Biochemist: The target is a GerMN domain-containing protein from Streptomyces: MLGAALVACGVQPTGVIDAGEPASGLTRGMRLYYASDTGLRAVPVLDRESGSLDAVMKLLAQGPTAAERREGLTTLLHAPSGYAVTGDGPRVTVELEGPYWAEARDQVTGQLVCTLASFQSVSEAEVRADDVEVTISPGEGPDLGPLRCAEYLDG

The starting binder is a nanobody: EVQLVESGGGLVQPGGSLTLSCAASGFTFINYGIAWYRQAPGKKRELVAAIISDGRAKYMDSVKGRFTISRDNAKNSVYLQMNSLRAEDTAVYYCARFRVYGLGVDSWGQGTLVTVSS

The predicted pose of the binder on its target:
């Protein structure tokens, strides 16, 4: 009777994102969410600088690349100034100097919520995108939220 | 060139009224919202009122019932009617342009001074 010697050989799964070594720019594996005729669509972040919430907001507001626009993607968000974004684990707050005219169900709100959730999920090792709660706090009127990205993906 | 020109500021007694005007040019007016902000000495600039092209308006709590914002799309103009003025309304008032689904202002006027004093 021959006993087989077991050699424990760990095969590292292919395609695992290396979350332990964030890039010098934006964190790898995060997505920007843009508007389209069929709902929100996620695109990967490529060759972008800064790994901060503020940098992500600026990228989102700049809009899709020319190629992405040809695929029907656009940004509804216009964010030149007058806001502050802070994150604390699964919680993100967007504070506005002025009013927020969109409603919770609008695509522009989904762009914010899903993009910020994506960033937090790659920046915070134990935070899942589905668990991120975004609150929009306008300078006038009640807060909007907490909102979760899943609310915008079932269209 | 985008221009926002405020007028109508001045000195007024407490309880008095003023109307501020903002004349806009250099852009397609109906595509934008217009807001009034104010800044008192040593304080942060704060939103007073905002109006979008369909006439919907929002106000900060301290001015609700006293101030009314309106727009005339044919004249590319926005107005702020200020009634029951108080000393704490003393500030430089700025007209500002924003996009409806934007998070902030993209253009500012030069401001007009409102002084509420005996």
């Amino acid at each position: 009777m021959l006993g087989a010697a077991l050699v424990a050989c760990g095969v590292q799964p292919t395609g695992v994102i290396d979350a332990g070594e964030p890039a010098s720019g934006l964190t790898r594996g995060m997505r920007l969410y843009y508007a389209s005729d069929t709902g929100l669509r996620a695109v990967p972040v490529l060759d972008r600088e800064s790994g901060s919430l503020d940098a992500v907001m600026k990228l989102l507001a700049q809009g899709p690349t020319a190629a992405e626009r040809r695929e029907g993607l656009t940004t509804l968000l216009h964010a030149p100034s007058g806001y502050a974004v802070t994150g604390d684990g699964p919680r993100v707050t967007v504070e506005l100097e002025g009013p927020y005219w969109a409603e919770a169900r609008d695509q522009v709100t989904g762009q914010l919520v899903c993009t910020l959730a994506s960033f937090q999920s790659v920046s915070e090792a134990e935070v899942r995108a589905d668990d991120v709660e975004v609150t929009i706090s306008p300078g006038e009127g009640p807060d909007l939220g907490p909102l979760r990205c899943a609310e915008y993906l079932d269209g | 060139e985008v221009q926002l020109v405020e007028s109508g500021g001045g000195l007024v007694q407490p309880g008095g009224s003023l109307t501020l005007s903002c004349a806009a040019s250099g852009f397609t007016f109906i595509n934008y919202g217009i807001a009034w902000y104010r800044q008192a000495p040593g304080k942060k600039r704060e939103l007073v009122a905002a109006i979008i092209s369909d006439g919907r308006a929002k106000y900060m709590d301290s001015v609700k019932g006293r101030f009314t914002i309106s727009r005339d799309n044919a004249k590319n103009s926005v107005y702020l009617q200020m009634n029951s003025l108080r000393a704490e309304d003393t500030a430089v008032y700025y007209c500002a342009r924003f996009r409806v689904y934007g998070l902030g202002v993209d253009s500012w006027g030069q401001g007009t001074l409102v002084t509420v004093s005996s």

Numbering runs sequentially along each chain, not by an antibody scheme. Where do they meet?

Structural biologist: The structures are computed rather than measured, so every effect on binding is a prediction. The site is mostly loops. Target Trp101 contacts binder Ile52 and Lys58 in CDR2, and Phe98 and Val100 in CDR3. Binder Leu103, also in CDR3, sits in a hydrophobic patch of target Leu77, Ala79, Tyr83, Leu96, Tyr100 and Leu112, while the CDR3 backbone hydrogen-bonds to target His78 and Ser81.

Biochemist: The first step mutates the binder with Ala50Tyr in CDR2 and Phe98Trp. Ala50 grazes target Pro99 and Trp101, and Phe98 rests against that tryptophan. What happens?

Structural biologist: Computed binding goes down sharply, with no reliable pose. Two larger rings may crowd target Trp101.

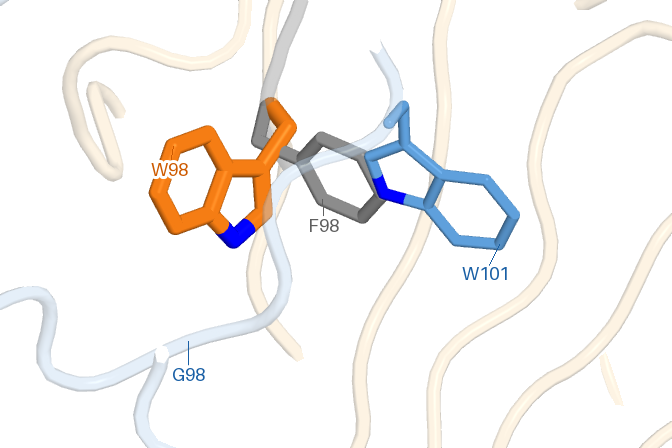
Phe98Trp overlaid on the earlier pose near target Gly98 and Trp101, with the old side chain gray, the new orange and target residues blue. Here and below, any dashes link polar atoms that lie close in one sampled model; a bond that most other predictions lack is treated as absent in the text.

Biochemist: What about Tyr101Arg with Leu103Tyr? Binder Tyr101 touches target Ala102 and Val108, Leu103 occupies the patch, and both bond to the backbone of target His78.

Structural biologist: The pair is expected to help and becomes the baseline. The pose shifts, and Arg101 forms a salt bridge with target Asp106, despite target Arg105 nearby. Tyr103 hydrogen-bonds to the target backbone at Leu76, His78 and Gly98. Binder framework Lys64 pairs with target Glu140, and binder Val100 bonds to target Ala102. These polar links plausibly outweigh the contacts lost elsewhere.

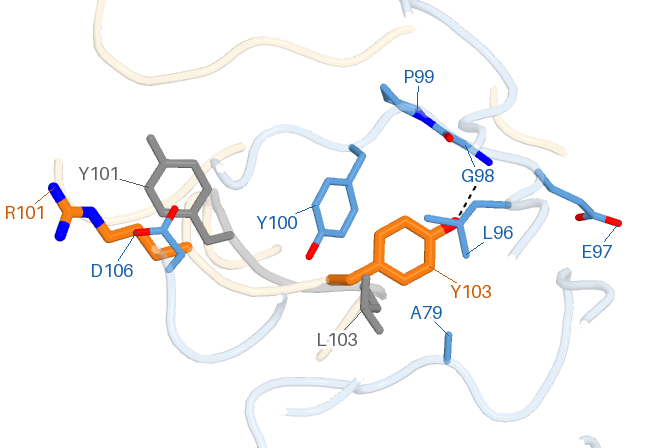
Leu103Tyr and Tyr101Arg, with the old binder overlaid on the new pose, near target Leu96, Gly98 and Asp106.

Biochemist: And Ile52Arg with Phe98Met, where both old residues lean on target Trp101?

Structural biologist: That ranks far worse. Both replacements still reach the tryptophan, although binder Lys58 loses it. Flexible chains may support it less well than branched or aromatic ones.

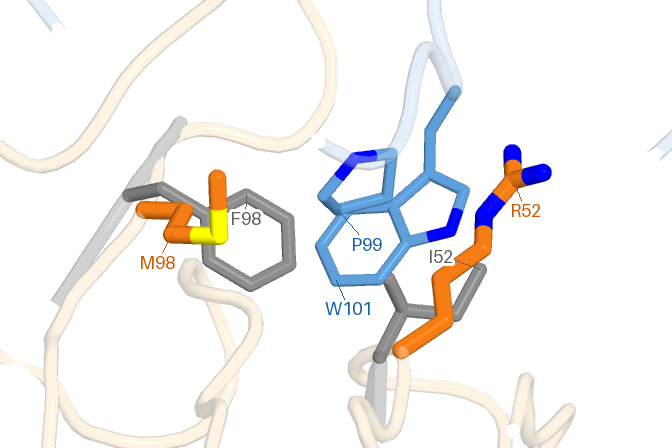
Phe98Met and Ile52Arg beside target Pro99 and Trp101.

Biochemist: The next step is Phe98Val with Tyr103His. Phe98 meets target Trp101, and Tyr103 lies against target Leu77, Ala79, Leu96 and Tyr100. What is the result?

Structural biologist: Computed binding falls steeply. Valine hardly reaches target Trp101, while histidine keeps the backbone bonds to target Leu76 and His78 but loses Ala79. Reduced hydrophobic contact is a likely cause.

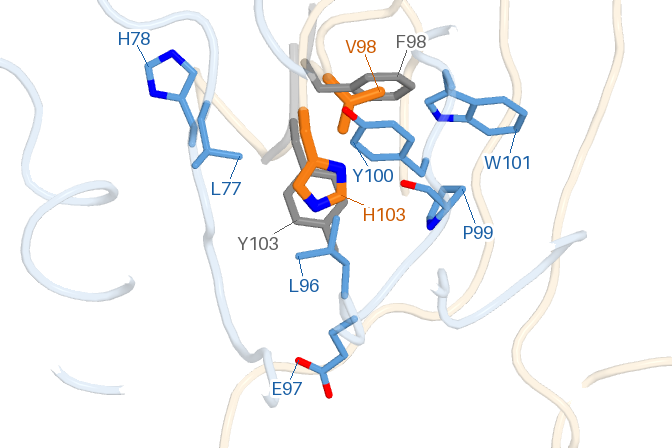
Tyr103His and Phe98Val near target Leu77, Leu96 and Trp101.

Biochemist: Gly104Glu and Val105Ala change CDR3 residues that only brush target His78. How do they fare?

Structural biologist: They are expected to hurt greatly, and the pose becomes uncertain. Such light contacts don't explain it, but the loop may need glycine's backbone freedom.

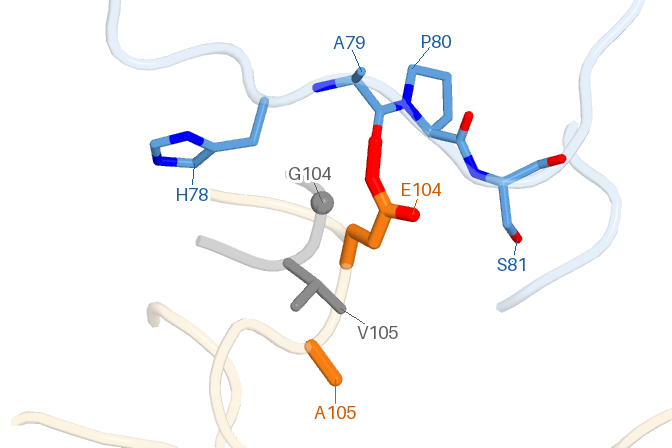
Gly104Glu and Val105Ala beside target His78, Pro80 and Ser81.

Biochemist: Next is Tyr103Ala with Gly104Asn, changing the ring in the patch and the glycine near target His78.

Structural biologist: This ranks far worse, without a dependable pose. Alanine probably leaves the patch uncovered, and asparagine may constrain the loop.

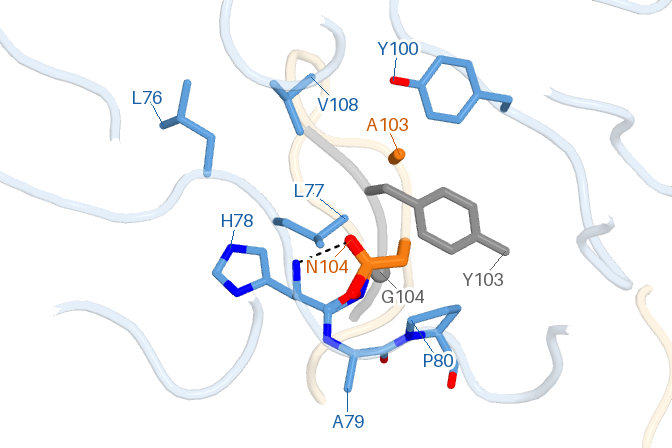
Tyr103Ala and Gly104Asn near target Leu77, His78 and Tyr100.

Biochemist: What of Arg101Tyr and Tyr103Phe? Arg101 pairs with target Asp106, and Tyr103 bonds to the backbone of target Gly98.

Structural biologist: Computed binding goes far down, and no placement is trustworthy. Removing both the charge and the hydroxyl may undermine the shifted pose.

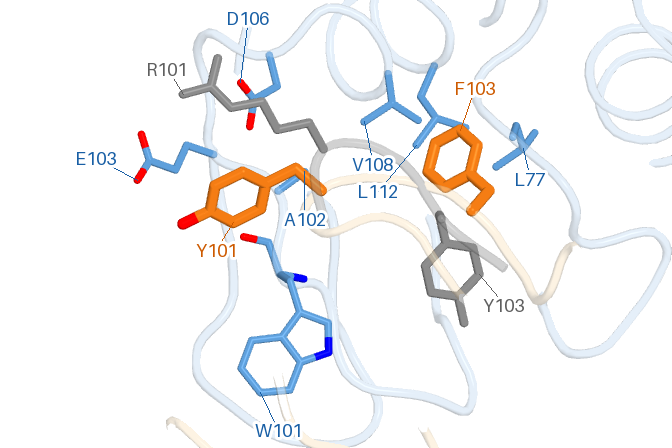
Tyr103Phe and Arg101Tyr overlaid on the earlier pose near target Leu77, Asp106 and Val108.

Biochemist: Then Ala57Thr with Tyr103Leu? Ala57, in CDR2, skims target Trp101, while Tyr103 covers the patch.

Structural biologist: Together they are expected to hurt. Thr57 remains peripheral. Leu103 keeps the backbone pairing and reaches target Pro80, but gives up target Ala79 and the bond to Gly98, which may account for the decline.

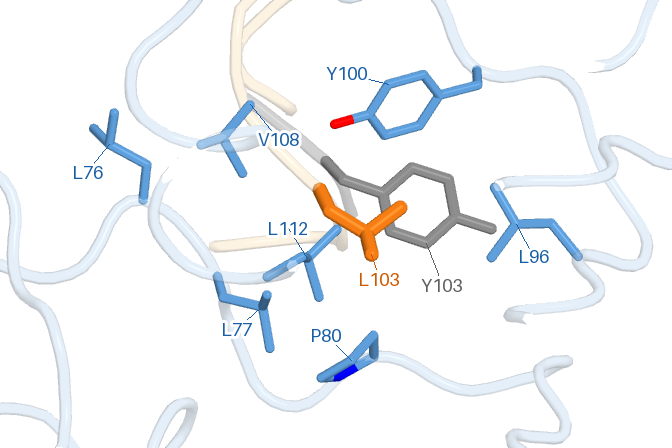
Tyr103Leu among target Leu77, Pro80, Leu96 and Tyr100.

Biochemist: How about Ile52Val and Arg101Leu, at the contacts with target Trp101 and Asp106 respectively?

Structural biologist: The design ranks far worse and has no convincing pose. Leucine cannot form the salt bridge, and valine offers the tryptophan less surface. Either could matter.

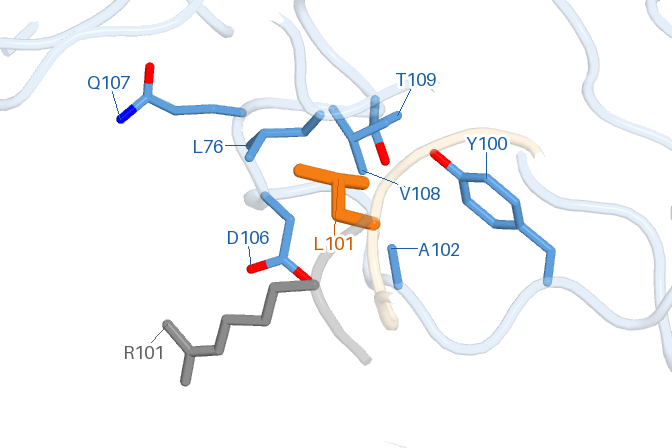
Arg101Leu overlaid on the earlier pose near target Ala102, Asp106 and Val108.

Biochemist: Now Phe98Trp with Gly102Ile. Phe98 adjoins target Trp101, and Gly102 lightly touches target Leu76, Ala102 and Val108.

Structural biologist: Computed binding drops a long way, leaving the arrangement unresolved. There may be too little room for added bulk at one or both positions.

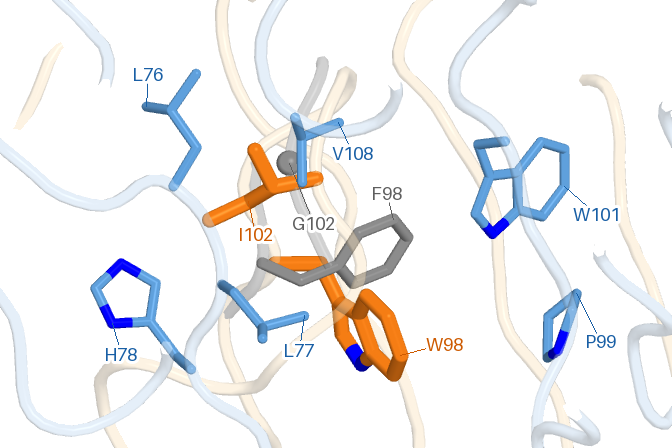
Gly102Ile and Phe98Trp overlaid on the earlier pose near target Leu76, Trp101 and Val108.

Biochemist: And Lys58Ile with Tyr103Met? Lys58 lies along target Pro99, Trp101 and Glu140, and Tyr103 is in the patch.

Structural biologist: It ranks worse than the baseline. Ile58 loses target Glu140. Met103 reaches target Tyr83 and Leu112 but drops Ala79 and the Gly98 bond, so the new hydrophobic contacts apparently fail to compensate.

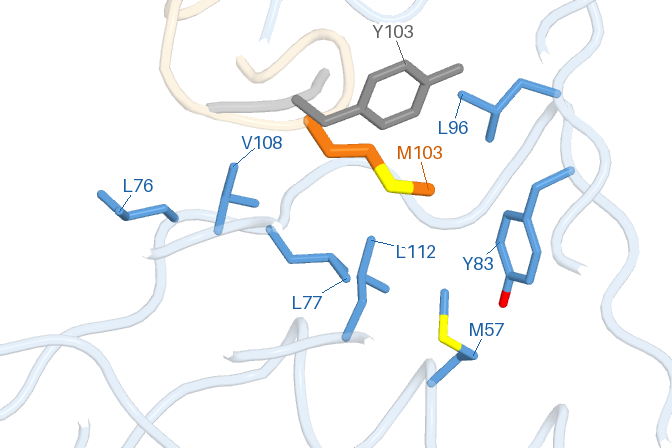
Tyr103Met among target Leu77, Tyr83, Leu96 and Leu112.

Biochemist: What do Lys58Phe and Tyr103Leu do, starting from those same contacts?

Structural biologist: Computed binding goes up greatly, and both join Arg101 in the baseline. Phe58 spans target Gly98, Pro99, Trp101, Gly139 and Glu140, and binder framework Met60 meets target Glu97. Leu103 touches target Leu77, Pro80 and Leu96, with its backbone pairing intact. Since Tyr103Leu ranks worse alongside Ala57Thr, the broad phenyl face is the likelier contributor, though neither mutation appears alone.

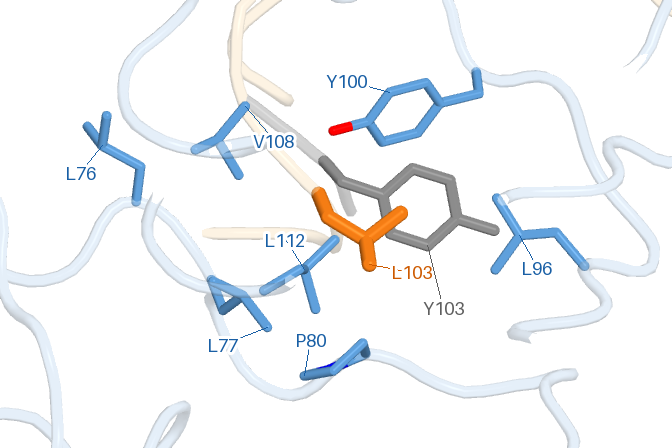
Tyr103Leu beside target Leu77, Pro80 and Leu96.

Biochemist: From there, Leu103Trp and Val105Trp? Leu103 sits in the patch, and Val105 now shares a backbone bond with target His78.

Structural biologist: They are expected to hurt badly. Trp103 reaches further, to target Met57, Tyr83 and Leu112, and Trp105 meets target Pro80 and Ser81. However, binder Phe58 loses target Gly139, and binder Lys64 loses its salt bridge. Bulk on one side may unseat the other.

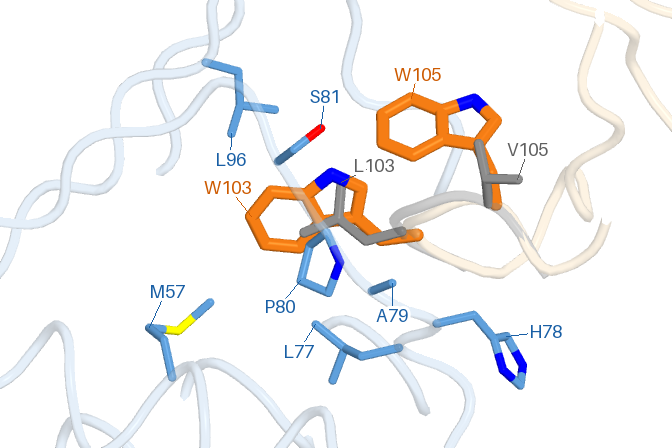
Leu103Trp and Val105Trp near target Met57, Pro80 and Ser81.

Biochemist: Take Ala57Thr with Phe58Arg. Ala57 grazes target Trp101, while Phe58 bridges the target loops carrying Pro99 and Glu140.

Structural biologist: That ranks far worse. Thr57 adds little, and Arg58 retains only target Pro99 and Trp101. Binder Asp61 also ends up near target Glu140, so repulsion may compound the lost packing.

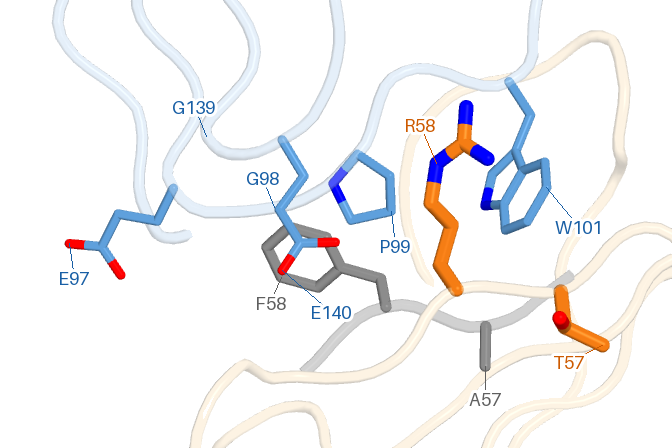
Phe58Arg and Ala57Thr near target Pro99, Trp101 and Glu140.

Biochemist: And Phe58Leu with Asp106Ser? Phe58 makes that same bridge, and the binder's Asp106 rests on target His78.

Structural biologist: Computed binding goes down heavily. Ser106 keeps its contact, but Leu58 misses target Gly98 and Gly139, and binder Ala50, Met60 and Val105 lose interactions too. Hydrophobicity without a flat ring seems insufficient at 58.

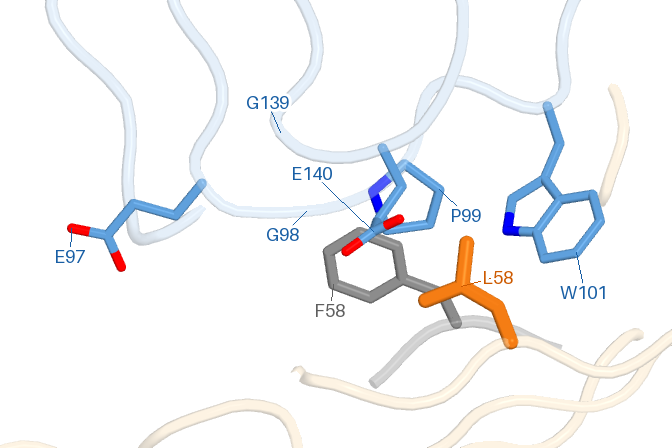
Phe58Leu near target Gly98, Pro99, Trp101 and Gly139.

Biochemist: What about Arg99Lys and Arg101Leu? Arg99 just reaches target Leu76, and Arg101 pairs with target Asp106.

Structural biologist: The combination is expected to hurt severely, and no clear pose emerges. The lost salt bridge is again a suspect, though a role for binder position 99 cannot be excluded.

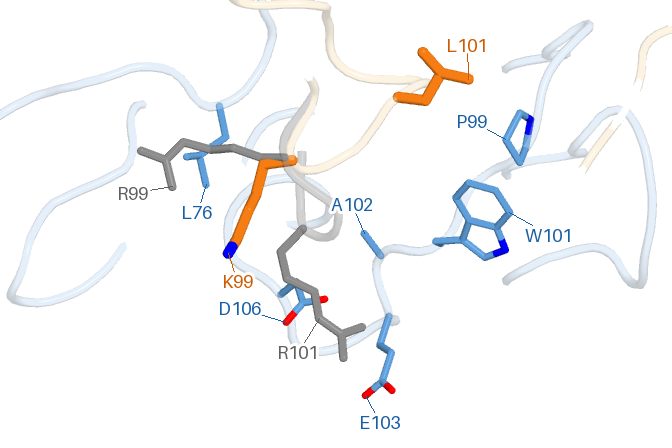
Arg101Leu and Arg99Lys overlaid on the earlier pose near target Leu76 and Asp106.

Biochemist: How do Ala57Tyr and Leu103Tyr fare? Ala57 borders target Trp101, and Leu103 contacts target Leu77, Pro80 and Leu96.

Structural biologist: They rank worse. Tyr57 makes only glancing contacts, and Tyr103 enters the patch without its earlier bond to target Gly98. Binder Phe58 and Met60 lose target Gly139 and Glu97 respectively, suggesting a poorer fit around CDR2.

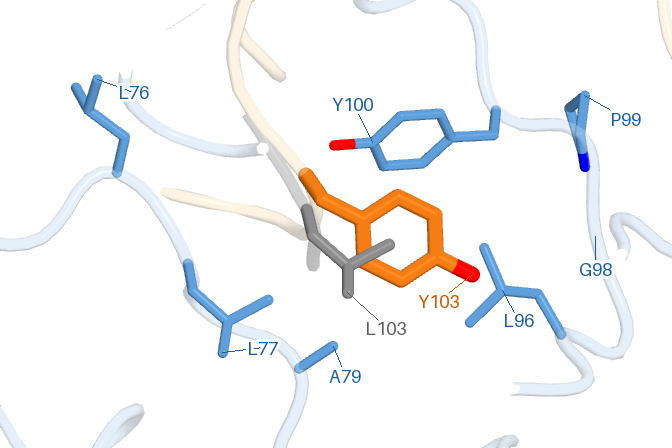
Leu103Tyr among target Leu77, Ala79, Leu96 and Tyr100.

Biochemist: And Phe98Thr with Gly104Gln? Phe98 presses on target Trp101, while Gly104 skims target His78 and Pro80.

Structural biologist: Computed binding goes down sharply, with no credible pose. Losing the ring, the glycine's flexibility or both could be responsible.

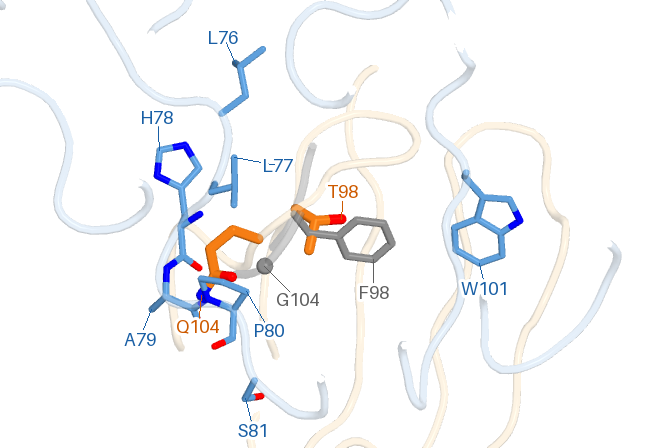
Gly104Gln and Phe98Thr overlaid on the earlier pose near target His78, Pro80 and Trp101.

Biochemist: Which design comes out best overall?

Structural biologist: The one carrying Lys58Phe and Tyr101Arg, with position 103 back at leucine. It ranks far better than the start: EVQLVESGGGLVQPGGSLTLSCAASGFTFINYGIAWYRQAPGKKRELVAAIISDGRAFYMDSVKGRFTISRDNAKNSVYLQMNSLRAEDTAVYYCARFRVRGLGVDSWGQGTLVTVSS

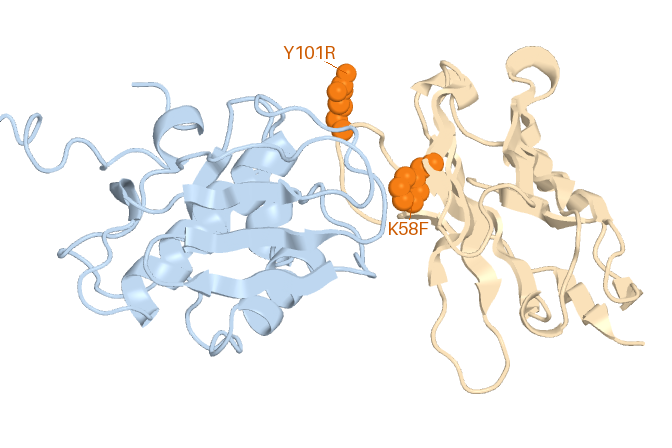
The whole final complex, with the target pale blue, the binder pale orange and side chains that differ from the start as orange spheres.

Biochemist: So what does this target want from a binder?

Structural biologist: The mutations come in pairs, so individual preferences are inferences. The predictions favor a flat aromatic side chain at binder 58, across target Pro99, Trp101 and Gly139, with binder Ile52 and Phe98 also supporting that tryptophan. They favor positive charges at binder 101 and 64, facing target Asp106 and Glu140. At binder 103, leucine suits the hydrophobic patch when Phe58 is present, while the CDR3 backbone pairs with target Leu76, His78 and Ala102.

They disfavor replacing binder Gly102 or Gly104, resizing Phe98, removing the charge at 101, and crowding CDR3 with tryptophans that gain local contacts at the apparent expense of the rest of the interface.